A minibinder against molybdenum cofactor biosynthesis protein MoaE

The binder covered an exposed β-strand of MoaE from a Candidatus Bathyarchaeota archaeon, along with hydrophobic patches on the flanking helices and a cluster of basic side chains at one end. Every structure and outcome here was computed, and none rests on a binding measurement.

Target sequence: MGVKRLHIKFSENLDELRSLIDKMKKKTDEIGTILIYVGVVRGRRGDERVLRLEFEADKKEMTRWMNEIVKDVKEKYRVIDIIVQHRSGSASVGENIMYVLVASKRRVEAFKALSEMIDRIKSESPMRRREMTECGLYRA

Starting binder, 92 residues: EEEEEEIAFLAALLISALRLLVPDADEDEYEVIAPRAANDGSDGDDDFDPGVIAAVRYRAANGYVDVAAGIDDDDGDPHIVIFYDDDDDDDR

Backbone model:
């Protein structure tokens, strides 16, 4: 059954995390470790209480960029698979924003790959992030 | 004081995340573990997220899942890191 992998998603909803894990495991029996990062909406910005985050980006640009970093990191660290999903639109405090899943044979390359994925997502993303607090709206 | 509140918040977040993965888990099927204990088994590697503040372990028949909550040192964003690991006595 030739279902294409869902490596990249930028959408109002994330897929179910358990389903993503199962899909990774079904592709191969060579996985020794799956390392997963879940980004969450923070409750505070300094002294201010956060109410929600808003994420906006051109979908084609975001998708192209996400594919590029997945390809780069996967090749660099020789991990088995990487899945990245990120929310668009509005997310309330405590909701999940993002999943990054890394499957590899060994723990060391999974951790290195995940660390670089997170760093690049936070520093290079073409997405605009706005943060609504009790006191106002801020660019993040 | 403030550290205790942050730890309680992260622990609740950990339990919530664990229930997403193992919705039927009873409270006695998982164990709160200290962040330092979660890192002690890593000889010479920078091996676990240095921002980890709280962690739990759930043991299943075929292995275990560790769930750790942390705060990013640079921007303060909270996050969860989950390890799915085969029951193997070596780093793999």
């Amino acid at each position: 059954m030739g279902v294409k992998r869902l490596h990249i998603k930028f959408s109002e909803n994330l897929d179910e995390l358990r389903s993503l894990i199962d899909k990774m495991k079904k592709k191969t029996d060579e996985i020794g470790t799956i390392l997963i990062y879940v980004g969450v909406v923070r409750g505070r910005r300094g002294d201010e209480r956060v109410l929600r985050l808003e994420f906006e980006a051109d979908k084609k640009e975001m998708t192209r960029w996400m594919n590029e970093i997945v390809k780069d990191v996967k090749e660099k660290y020789r991990v088995i698979d990487i899945i990245v999903q990120h929310r668009s639109g509005s997310a309330s405090v405590g909701e999940n924003i993002m999943y990054v899943l890394v499957a590899s044979k060994r723990r060391v390359e999974a951790f290195k790959a995940l660390s670089e994925m997170i760093d690049r997502i936070k520093s290079e993303s073409p997405m605009r992030r706005r943060e609504m607090t009790e006191c106002g709206l801020y660019r993040a | 004081e403030e550290e205790e509140e942050e730890i309680a918040f992260l622990a609740a977040l950990l339990i919530s995340a664990l229930r997403l993965l193992v919705p039927d888990a009873d409270e006695d099927e998982y164990e709160v573990i200290a962040p330092r204990a979660a890192n002690d088994g890593s000889d010479g590697d920078d091996d676990f997220d240095p921002g980890v503040i709280a962690a739990v372990r759930y043991r299943a028949a075929n292995g275990y899942v560790d769930v750790a909550a942390g705060i990013d040192d640079d921007d303060g964003d909270p996050h969860i890191v989950i390890f799915y690991d085969d029951d193997d006595d070596d780093d793999r």

In the starting model, binder residues P78, I80, I82 and Y84, on the third strand, formed backbone hydrogen bonds with target V40, V38, I36 and I34. Binder D72, D75 and D77 made salt bridges to the basic cluster. Each variant was built on the best design so far, called the template.

1. D to P at position 73 was favored by the calculation and became the template. Neither residue in this binder loop held a steady contact with the target. Elsewhere, binder F48 settled against target F111, L114 and S115, while binder D77 lost its salt bridge to target R42. Proline restricts the backbone, so it may have helped indirectly by shaping the loop.

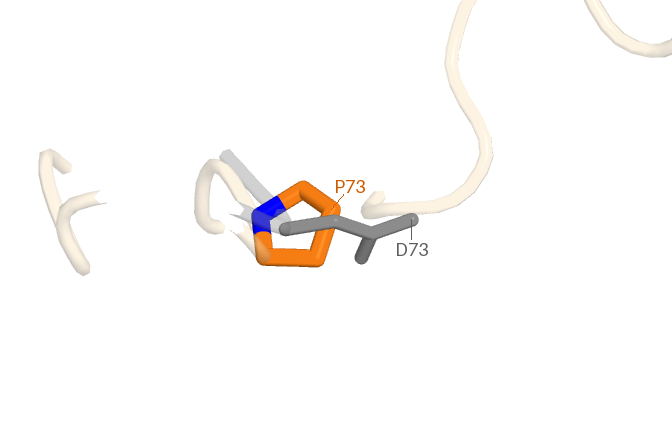
D to P at position 73, with the old side chain gray and the new one orange; target residues, blue in other close-ups, are too distant to appear. Each close-up shows one of several predicted models, with close polar atoms joined by dashes; the description keeps to bonds found in a majority of the models.

2. With D to A at position 75, the binder was predicted to bind much more weakly. This loop residue kept its backbone hydrogen bond to target R42 but lost its salt bridge to target K122. That charge pair was probably important, since a restored bridge between binder D77 and target R42 did not compensate.

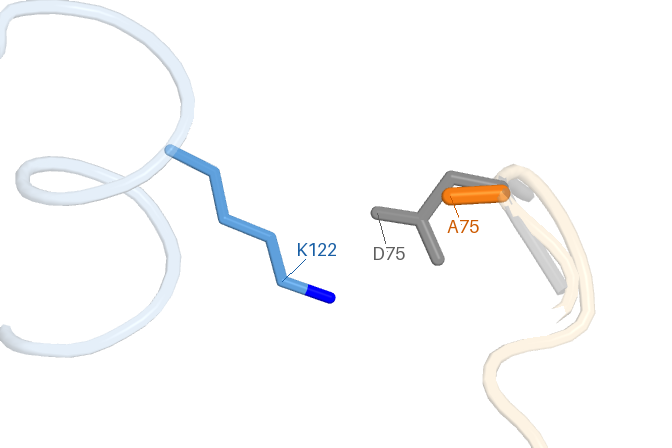
D to A at position 75, beside target K122.

3. Y to I at position 84 was superior by the score and was carried forward. On the third strand, tyrosine had touched target I21, I34 and I36; isoleucine kept only the I21 packing and the backbone bond to I34. The contacts therefore did not explain the gain, though a β-branched side chain may have suited the strand better.

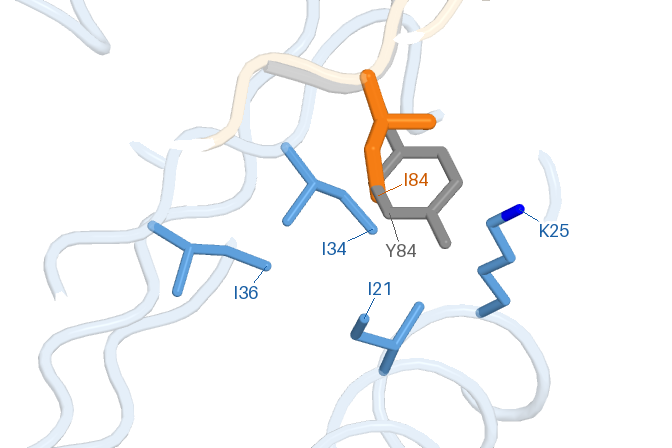
Y to I at position 84, among target I21, K25, I34 and I36.

4. Two loop mutations, G to W at position 41 and D to M at position 75, were together disfavored by the calculation. Tryptophan only grazed target R107. Methionine lay against target K122 but gave up both the salt bridge to it and the backbone bond to target R42. The missing charge was again a plausible cause, although the tryptophan was not tested separately.

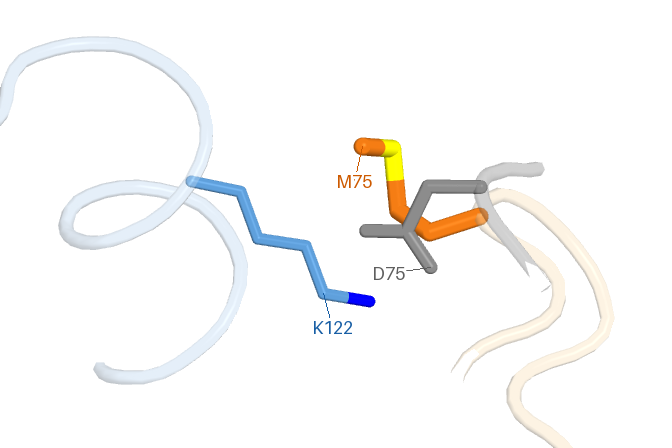
D to M at position 75, beside target K122.

5. E to R at position 2 with D to Q at position 40 left the score about level, and the template stayed. Near the binder's N-terminus, one like-charge neighbor replaced another: glutamate had been close to target D47, and arginine lay against target R44. In the second helix, glutamine lost the aspartate's backbone bond to target R107 and merely brushed R107 and F111.

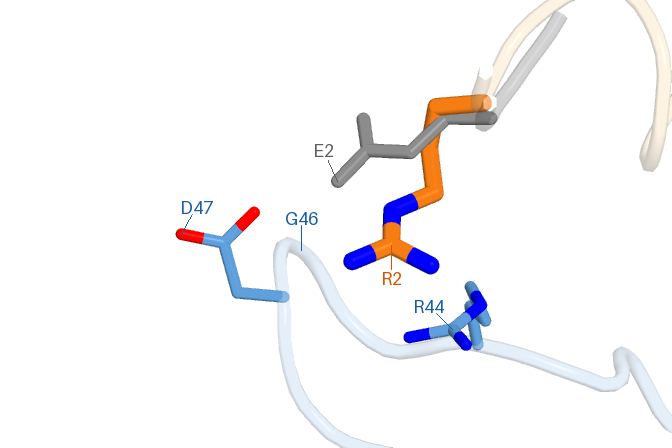
E to R at position 2, with target R44, G46 and D47.

6. The variant combining D to G at position 77 and I to A at position 84 was far inferior by the score. Glycine removed a salt bridge to target R129, and alanine no longer reached target I21, though its backbone stayed paired with I34. The third strand thus lost a side-chain contact near each end, and either loss could have mattered.

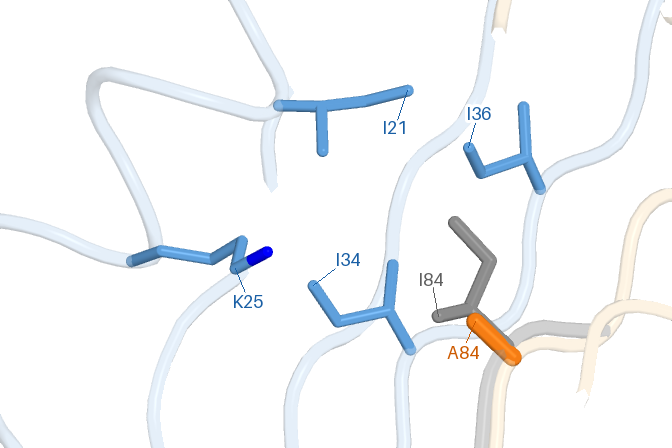
I to A at position 84, with target I21, K25, I34 and I36.

7. The calculation strongly disfavored G to A at position 76. Glycine, at the start of the third strand, had only skimmed target R42; alanine made no lasting contact, and farther along, binder I84 came away from target I21. The strand may have needed a backbone shape or a close fit that glycine allows.

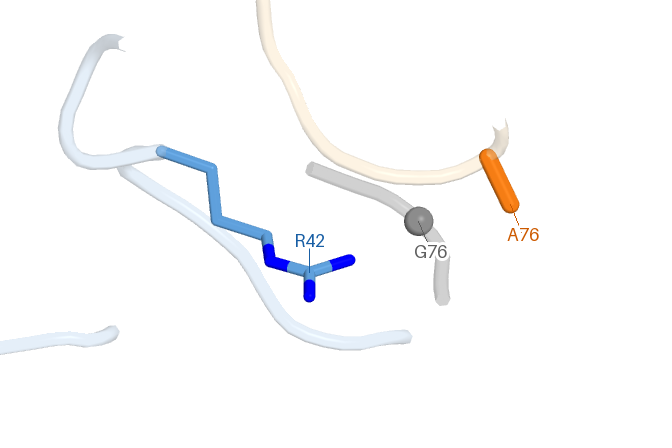
G to A at position 76, near target R42.

8. Weaker binding was predicted for L to F at position 13 together with F to Y at position 48. In the first helix, phenylalanine lost the leucine's packing against target V40. In the loop, tyrosine retained target F111 but not L114 or S115. Extra bulk at one site or a hydroxyl at the other may have spoiled the fit.

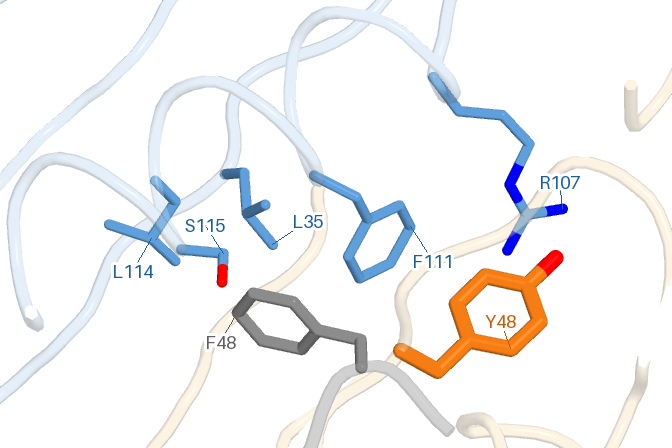
F to Y at position 48, with target L35, R107, F111, L114 and S115.

9. D to N at position 77 plus I to F at position 84 proved far inferior by the score. Asparagine rested against target R42 and lost the salt bridge to R129. Phenylalanine touched target I21, I34 and I36, as the less favored tyrosine had. Both the lost charge and the return of an aromatic ring could have contributed.

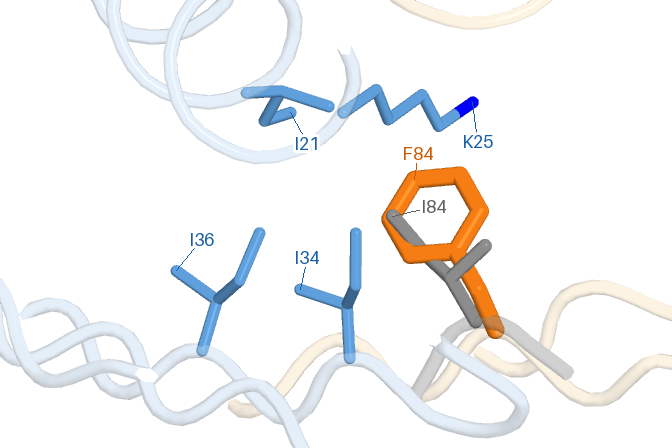
I to F at position 84, among target I21, K25, I34 and I36.

10. R to Q at position 92 made little difference to predicted binding and was not retained. The binder's last residue had no persistent target contact in either form, which fitted the neutral result.

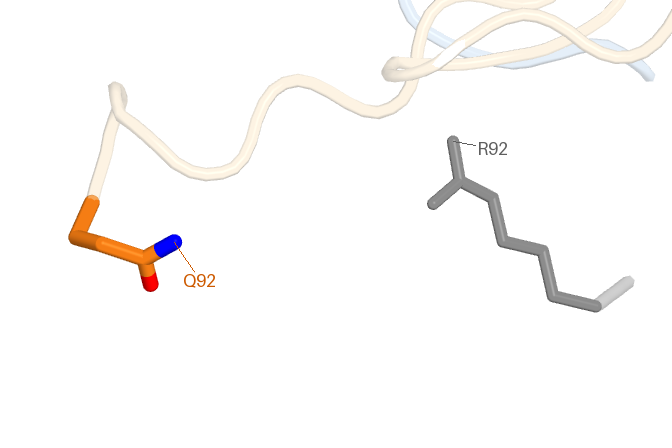
R to Q at position 92, with the old binder laid onto the new pose and no target residue near enough to draw.

11. I to D at position 84 was predicted to bind far more weakly. Aspartate kept the backbone pairing with target I34 and gained a salt bridge to target K25, but lost the packing against I21. A charge beside the target's isoleucines probably cost more than the bridge returned.

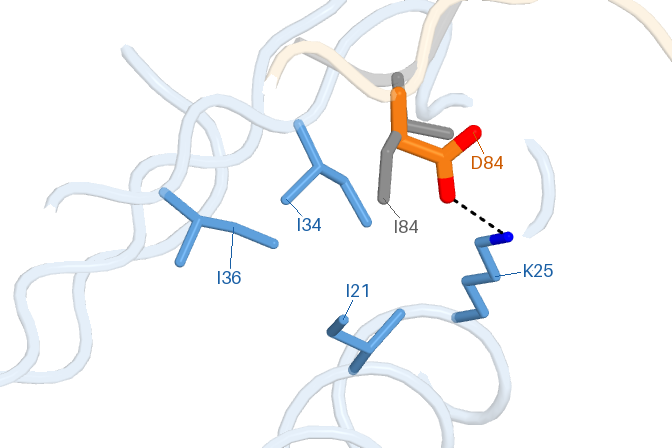
I to D at position 84, with target I21, K25, I34 and I36.

12. The calculation was essentially indifferent to P to F at position 78, so proline stayed. Both residues paired with the backbone of target V40 and lay against V40 and R42. New polar contacts elsewhere, including a salt bridge from binder E6 to target R44, brought no net benefit.

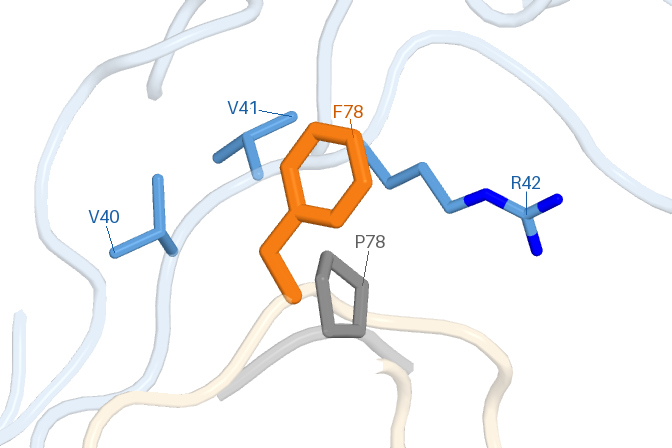
P to F at position 78, beside target V40, V41 and R42.

13. D to W at position 40 scored about the same as the template and was not adopted. This second-helix residue exchanged a backbone bond to target R107 for packing against F111, while binder D77 regained its bridge to target R42. Gains and losses apparently balanced.

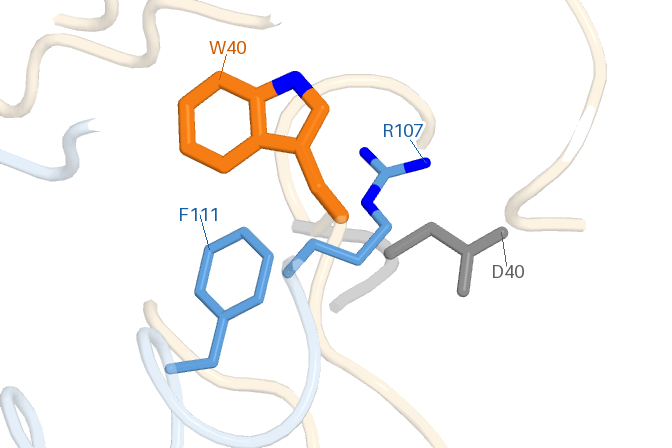
D to W at position 40, with target R107 and F111.

14. The variant carrying S to R at position 16 and D to V at position 47 was predicted to bind more tightly and became the template. Serine in the first helix had made no steady contact, whereas the longer arginine hydrogen-bonded to target N96 and the backbone of G94. Binder loop position 47 engaged the target in neither form. Arginine offered the visible explanation, but no variant separated the two mutations.

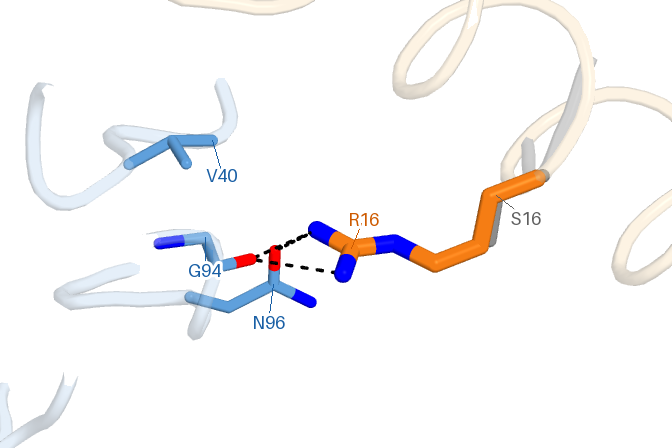
S to R at position 16, with target V40, G94 and N96.

15. H to D at position 79 with V to L at position 81 was heavily disfavored by the calculation. On the third strand, aspartate still lay against target Y37, and leucine made fuller contact with target L35. However, binder F48 lost target F111 and L114, and binder D85 lost a hydrogen bond to target T33. The larger leucine may have crowded F48, or the new charge may have been poorly accommodated.

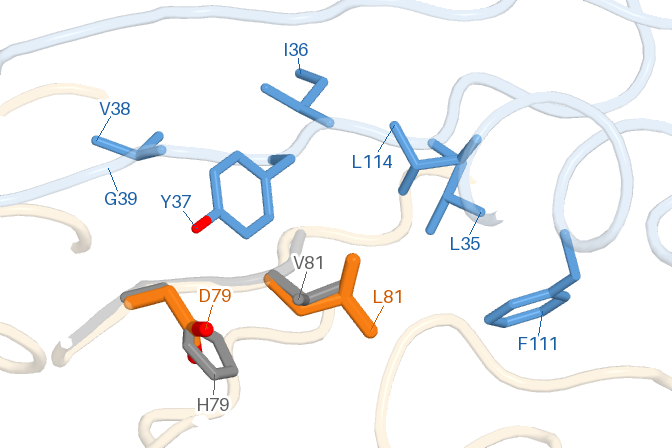
H to D at position 79 and V to L at position 81, with target residues including L35, Y37, F111 and L114.

16. G to A at position 76, repeated on the newer template, was inferior by the score. Both residues made only glancing contact with target R42, so the contacts did not account for the drop. It was smaller than in variant 7, but again suggested a local preference for glycine.

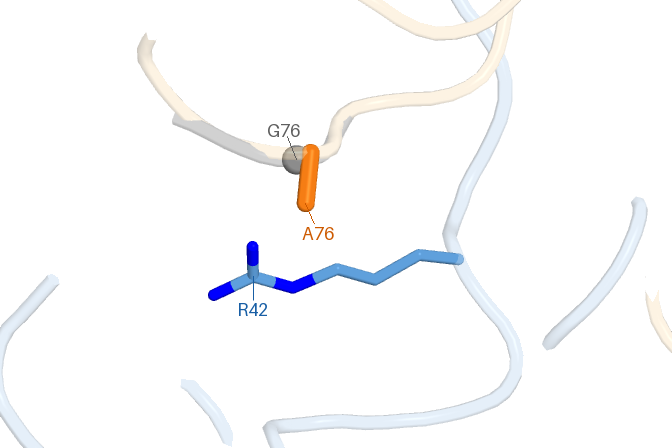
G to A at position 76, beside target R42.

The best design was variant 14, which carried D to P at position 73, Y to I at position 84, S to R at position 16 and D to V at position 47. It was far superior to the start by the score, and its interface was predicted with confidence.

Final binder: EEEEEEIAFLAALLIRALRLLVPDADEDEYEVIAPRAANDGSDGDDVFDPGVIAAVRYRAANGYVDVAAGIDPDDGDPHIVIFIDDDDDDDR

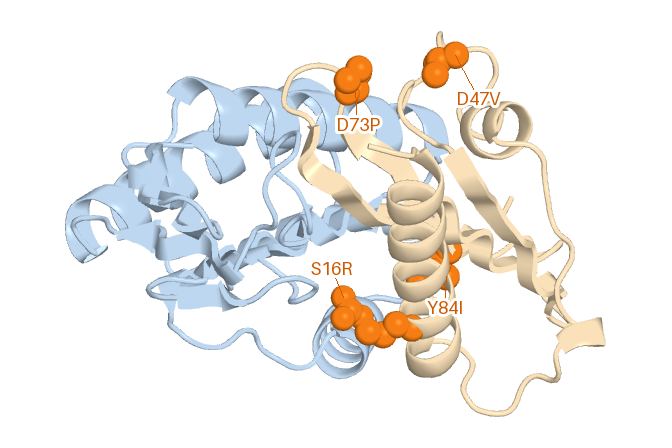
The final complex, with the target pale blue, the binder pale orange and the side chains that differ from the start as orange spheres.

Against this target, the predictions favored a binder strand whose backbone, at positions 78, 80, 82, 84 and 86, paired with the target from V40 to G32. At one end they favored proline at 73 and glycine at 76, with aspartates at 72 and 75 facing target K122 and at 77 facing R129; the evidence for charge was clearest at 75. Toward the other end, they preferred isoleucine at 84 against target I21. Beside the strand, the best model placed binder F48 on target F111, L114 and S115, binder L13 on target V40, and binder R16, introduced together with V47, at target G94 and N96.

The calculations argued against removing the charge at binder position 75, adding a methyl group at 76, or putting an acid at 84. Less certainly, because the mutations came in pairs, they also argued against neutralizing 77, placing an acid at 79, or enlarging 13, 48 or 81.